# Editing a nanobody against a cupin domain protein

The target was a cupin domain-containing protein from unclassified Candidatus Rokubacteria, possibly one domain of a longer chain.

Target sequence: MKIRIRDHVAYLPDKLAKVALATTPRAQLDLYCVAPGQAQKPHTHADQDKVYVVLEGEGRVSLGAAEERLQAGEAVVAPAGTAHGLVNDGPAPLLVLVVVVPPPPHA

Starting nanobody (VHH): EVQLQASGGGLVQAGGSLRLSCAASGSFSYVGAWAWYRQSPGKERELVAKSAYGITKYADSVKGRFTISNDAAKNTVDLQMNSLKPEDTAVYYCNAVVLRKRGGPTVAEDVWGQGTQVTVSS

Predicted starting complex, target first:
Amino acid sequence: MKIRIRDHVAYLPDKLAKVALATTPRAQLDLYCVAPGQAQKPHTHADQDKVYVVLEGEGRVSLGAAEERLQAGEAVVAPAGTAHGLVNDGPAPLLVLVVVVPPPPHA
Amino acid sequence: EVQLQASGGGLVQAGGSLRLSCAASGSFSYVGAWAWYRQSPGKERELVAKSAYGITKYADSVKGRFTISNDAAKNTVDLQMNSLKPEDTAVYYCNAVVLRKRGGPTVAEDVWGQGTQVTVSS
């Protein structure tokens, strides 16, 4: 099923928007829409790998003790058990495609 | 279900002004992005202006003449069109991306209003 990612871009006033694009039994695909100054606090998933792919803008991704600045066309992988977070500290919107393998539980 | 209702079109002389308005109603949590598009006969729909997170962008052809603004409390977006030219004649469409959460992940829906005709006479 084709997804037109730009049709899903939306922002929230007080936190980044995690917009669900697709879920399969093996993967969750999200779009993170991160307005200037918004962040996802560092956190760890014991059982899930996470891939961040920057589609537009640039931001800082933390991976354990390390930090990477990413721009459009760049990606990082946070393997299970690795602390990871994301910050948009610039003046422009940041769009990040996020794949979580396997999907997180919902309840 | 989400609906966009646009108003404010009409006939105006070149150099004049119009204000378009669009309101979102229905079941949603938040309007996360607004845009205005236009379509002239025989052409593809083109972006005129967009507004999200307090930042606005405009097509080059309208920059300095048109202003997009929105009211989060009312769930409305307006397009103030000044110094209108005959080439601004088109059907104008409002567009929104709405967010909703119903006991699950946040989902976005791209919603379009019905067009409103703007005609600028020379």

The site ran from the target's helical Asp7 and His8 through the loop from Val9 to Pro13, and took in Ala20 on a strand and Ala35, Pro36 and Pro93 in other loops. All three of the nanobody's CDR loops touched it. Numbering is sequential along each chain and follows no antibody scheme. Every structure and outcome here was computed, and none was measured.

## 1. G32W/T106I

With G32W/T106I, predicted binding was far weaker than for the starting design, the current lead. The binder's Gly32 in CDR1 and Thr106 in CDR3 had formed backbone-to-backbone hydrogen bonds with the target's Tyr11 and Ala20, respectively. The candidate could not be placed reliably on the target. A bulky indole may have kept the backbones apart at position 32, but the two edits could not be separated.

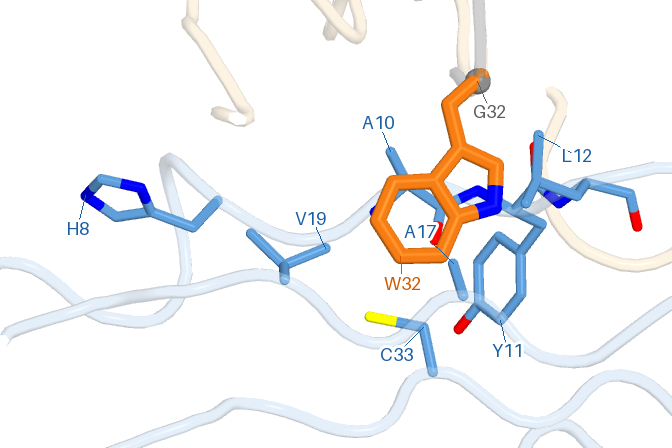
G32W overlaid on the earlier design's pose near target Ala10, Tyr11 and Leu12, with the old side chain gray, the new one orange and target residues blue. The close-ups each come from a single predicted structure, whose polar contacts are dashed; a bond that most other predictions lack is treated as absent in the text.

## 2. A52V/D110F

A52V/D110F scored far below the current lead. In CDR2, Ala52 had rested against the target's Tyr11, while Asp110 in CDR3 had touched the target's Asp7. The edits added hydrophobic bulk at both places, and no dependable binding arrangement emerged. Either could have been responsible.

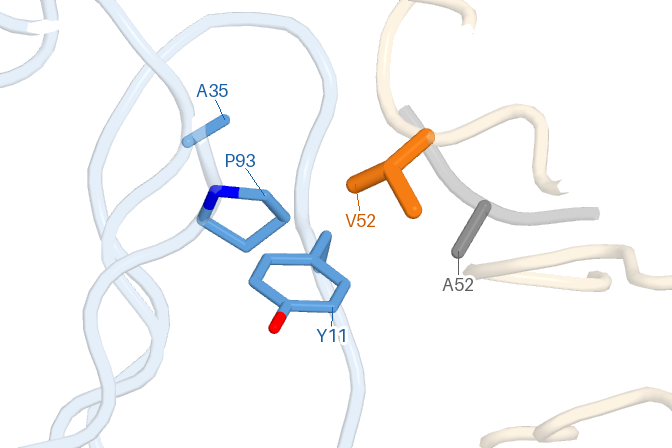
A52V with target Tyr11, Ala35 and Pro93.

## 3. Y30L/A108T

By the model, Y30L/A108T was much less likely to bind. The binder's Tyr30 in CDR1 had lain against the target's Leu12 and Pro13, and its Ala108 in CDR3 against His8. The candidate's position on the target was uncertain. Leucine gave up a flat ring suited to lying against proline, and threonine added a branch beside the histidine, so either edit might have spoiled the fit.

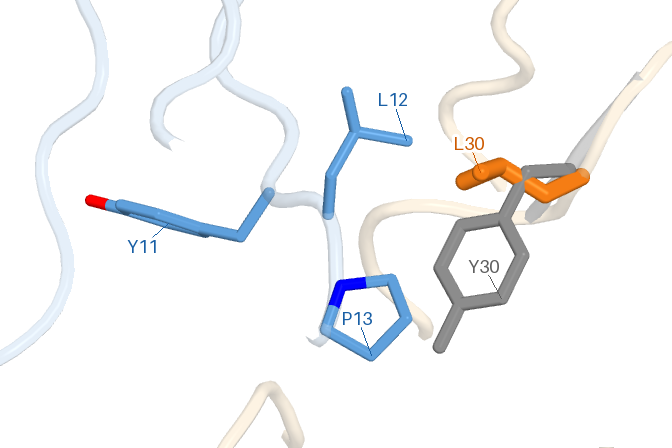
Y30L overlaid on the earlier design's pose, with target Tyr11, Leu12 and Pro13.

## 4. G32Y

G32Y alone made predicted binding far weaker. The backbone hydrogen bond from Gly32 to the target's Tyr11 gave way to a complex too uncertain to interpret. Such a bond draws two chains close together, which probably left no room for an aromatic ring.

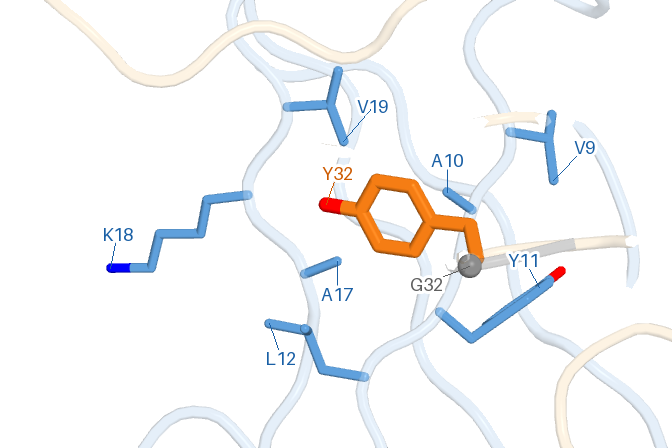
G32Y overlaid on the earlier design's pose, with target Ala10, Tyr11, Leu12 and Val19.

## 5. A52V

On its own, A52V also scored far below the current lead. Alanine's methyl group had met the target's Tyr11, whereas the valine candidate found no reliable placement. This suggested a fit too snug for a branched side chain. It also showed that A52V would have sufficed for the loss in candidate 2, leaving the effect of D110F unknown.

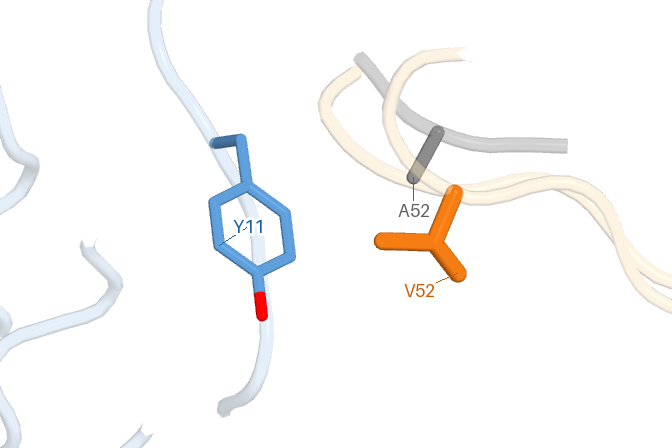
A52V beside target Tyr11.

## 6. Y53F

Y53F scored about level with the current lead and was not carried forward. The binder's Tyr53 in CDR2 had contacted the target's Tyr11, Ala35, Pro36 and Pro93. Phenylalanine kept Ala35 but otherwise lay against Leu12 and Pro13. The hydroxyl therefore seemed dispensable, and one largely nonpolar patch apparently served as well as the other.

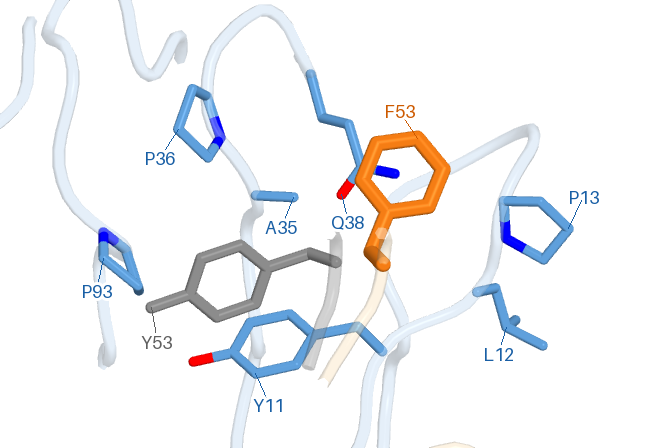
Y53F with target Tyr11, Leu12, Pro13, Ala35, Pro36 and Pro93.

## 7. D110N

D110N left the nanobody much less likely to bind, by the model. Its Asp110 had sat against the target's Asp7, bringing like charges together. A neutral amide of similar size might have been expected to ease the repulsion, yet the candidate could not be positioned with confidence. The contacts did not explain this result.

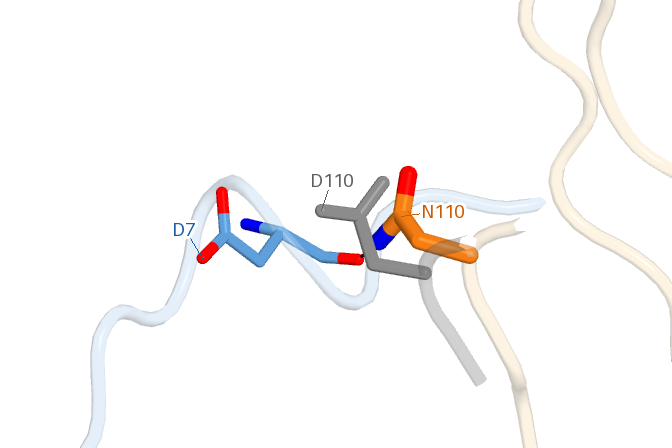
D110N beside target Asp7.

## 8. L99Y

Predicted binding was far weaker with L99Y. Leu99 in CDR3 had made hydrophobic contact with the target's Ala10 and Leu12, and the tyrosine candidate gave no trustworthy complex. A longer, rigid ring with a polar tip probably suited this nonpolar spot less well than leucine.

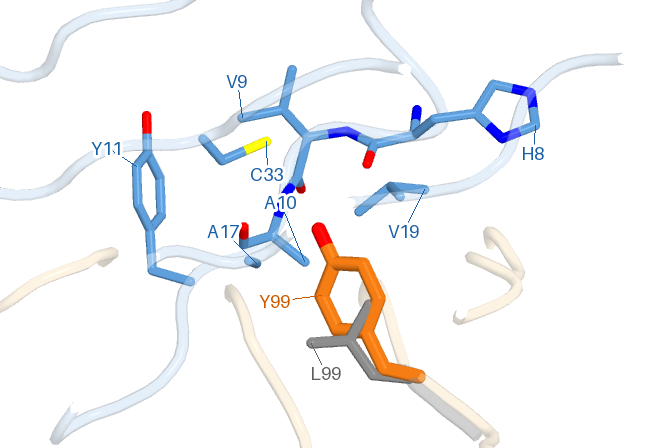
L99Y overlaid on the earlier design's pose, with target Val9, Ala10, Tyr11 and Val19.

## 9. A33V/P105G

A33V/P105G scored far below the current lead. Ala33 in CDR1 had only grazed the target's Val9 and Ala10, while Pro105 in CDR3 had rested on its Ala20. The candidate had no well-defined position. Valine may have crowded CDR1, or glycine may have loosened CDR3 while giving up the contact with Ala20. Neither edit was tested alone.

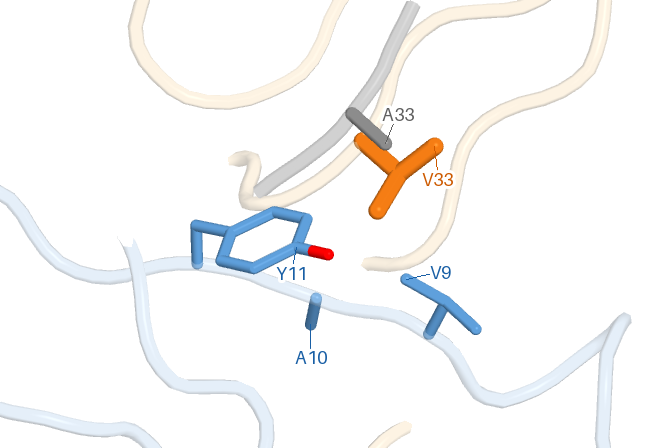
A33V with target Val9, Ala10 and Tyr11.

## 10. I55M

I55M made predicted binding stronger, and this candidate became the current lead. Ile55 in CDR2 had touched only the target's Pro36. Methionine kept that contact and also reached Tyr11 and Pro93, probably because its longer, flexible chain could settle among the rings. The binder's Tyr53 adjusted too, leaving Tyr11 and gaining a hydrogen bond to the backbone of the target's Pro13, which may have contributed.

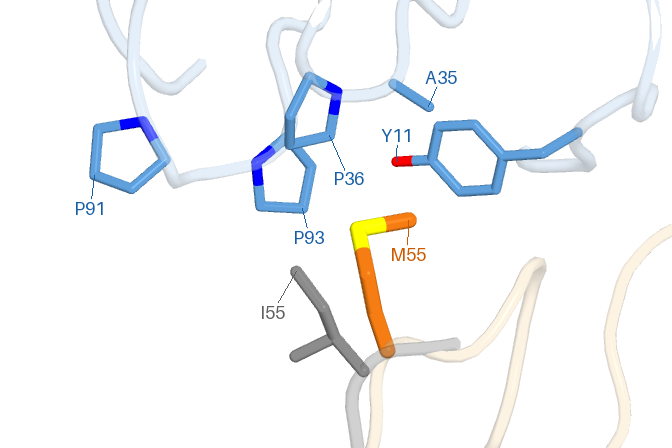
I55M with target Tyr11, Pro36 and Pro93.

## 11. P105R

Added to I55M, P105R scored above the current lead and was carried forward. The binder's Pro105 had contacted the target's Ala20 and Ala107. Arginine lost Ala107 but kept Ala20, lay along Gln28 and formed a salt bridge with Asp30. The likely advantage was a side chain that could cover nonpolar surface with its stem while carrying a positive charge out to an acidic partner.

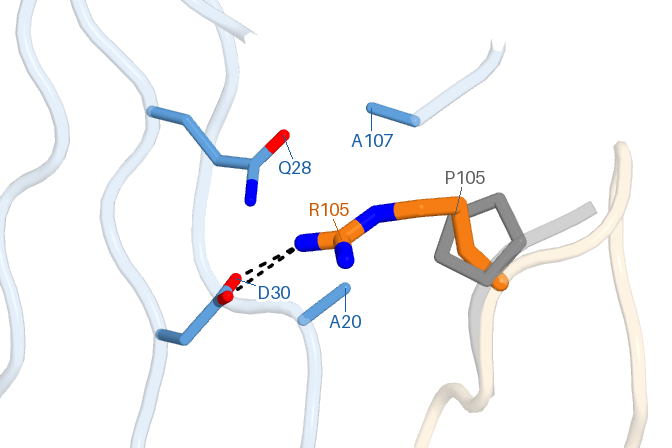
P105R with target Ala20, Gln28, Asp30 and Ala107.

## 12. G32A

The G32A candidate was much less likely to bind than the current lead, by the model. Gly32 had still made its backbone hydrogen bond with the target's Tyr11, and one added methyl group was enough to leave the complex uncertain. Together with the tyrosine and tryptophan candidates, this suggested that the position had no space for a side chain, or needed a backbone conformation that glycine adopts most easily.

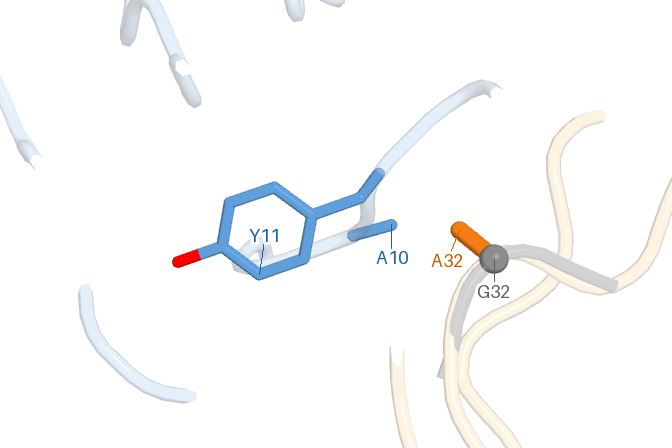
G32A overlaid on the earlier design's pose, with target Ala10 and Tyr11.

## 13. V97M/R105L

With V97M/R105L, predicted binding was far weaker. Val97 in CDR3 had fitted against the target's His8 and Ala10, and Arg105 had spanned Ala20, Gln28 and Asp30. No reliable placement was found. Leucine could not form the salt bridge, and methionine may have been too long for valine's place, but the share of each edit was unknown.

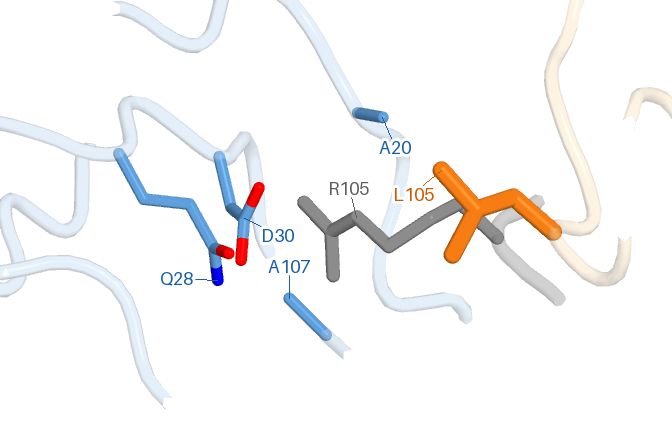
R105L overlaid on the earlier design's pose, with target Ala20, Gln28 and Asp30.

## 14. Y30V/R105I

Y30V/R105I scored far below the current lead. Where the binder's Tyr30 had covered the target's Leu12 and Pro13, valine only brushed Leu12. Isoleucine at 105 kept Ala20 but lost both Gln28 and the salt bridge to Asp30. The binder's Tyr53 gained a contact with Leu12, evidently too little to compensate. Both shorter side chains gave up interactions, so both may have contributed to the drop.

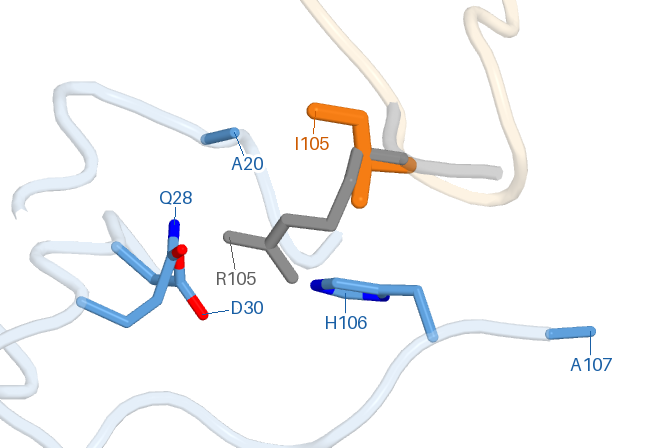
R105I with target Ala20, Gln28 and Asp30.

## 15. Y53K/T106Y

By the model, Y53K/T106Y was more likely to bind, and it became the current lead with Met55 and Arg105 retained. The binder's Tyr53 had by then rested only against the target's Ala35. Lysine touched Pro13 as well, presumably through its hydrocarbon stem. Tyrosine at 106 preserved threonine's backbone hydrogen bond with the target's Ala20, added one with Lys18 and laid its side chain against Leu12. Fuller pairing with that strand was a plausible source of the gain, although neither edit was isolated.

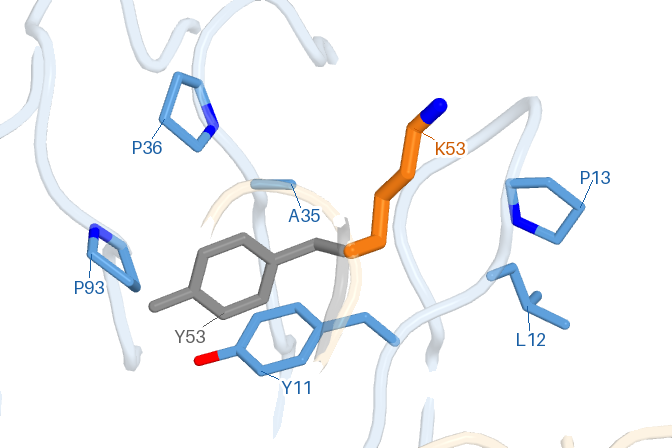
Y53K with target Leu12, Pro13 and Ala35.

## 16. L99Y/D110E

L99Y/D110E made predicted binding far weaker. The binder's Leu99 had still contacted the target's Ala10 and Leu12, and its Asp110 had remained beside Asp7. The candidate could not be seated confidently. L99Y had already caused a large drop in candidate 8 and may have done so again, so little could be learned about the longer acid at 110.

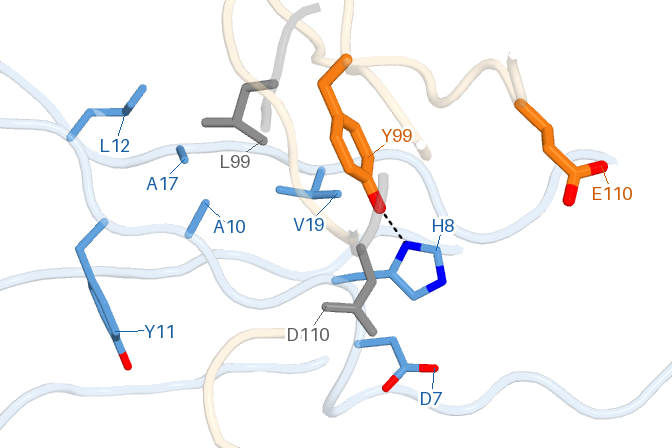
L99Y/D110E with target Asp7, Ala10 and Leu12.

## The resulting design

The best design overall was candidate 15, carrying Y53K/I55M/P105R/T106Y. It scored far above the starting nanobody, and its interface was predicted with confidence.

Final sequence: EVQLQASGGGLVQAGGSLRLSCAASGSFSYVGAWAWYRQSPGKERELVAKSAKGMTKYADSVKGRFTISNDAAKNTVDLQMNSLKPEDTAVYYCNAVVLRKRGGRYVAEDVWGQGTQVTVSS

In this complex, the binder's Arg105 also hydrogen bonded to the target's Gln28, while Met55 retained only its contact with Pro93. Like charges remained close between the binder's Asp110 and the target's Asp7, and between the binder's Lys101 and the target's Lys15.

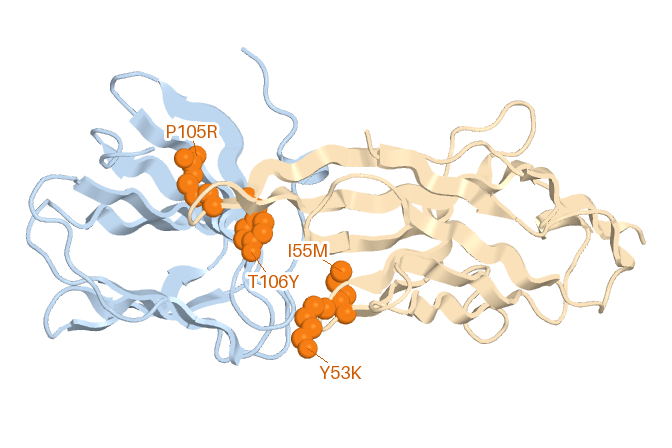
The whole final complex, with the target pale blue, the binder pale orange and side chains that differ from the start shown as orange spheres.

## What this target wants from a binder

The predictions favored a close fit along the target's loop from Ala10 to Pro13. On the binder, this meant glycine at 32 for backbone pairing with Tyr11, a small alanine at 52 against the same residue, and leucine at 99 against Ala10 and Leu12. Tyr30, Ala33, Val97 and Ala108 also seemed worth keeping, though they were changed only in paired edits.

Around that core, the predictions favored side chains with reach: flexible, hydrophobic methionine at 55 toward Pro93, and positively charged arginine at 105 toward Gln28 and Asp30. Tyrosine at 106, covering Leu12 while its backbone paired with Lys18 and Ala20, was favored in combination with Lys53. Position 53 appeared tolerant, accommodating either a ring or a long lysine near Pro13 and Ala35.

The predictions argued against any side chain at 32, branching at 52, tyrosine at 99 and, less directly, giving up the charge at 105. They also favored leaving Asp110 in place, since neutralizing it greatly weakened predicted binding despite its acidic neighbor on the target.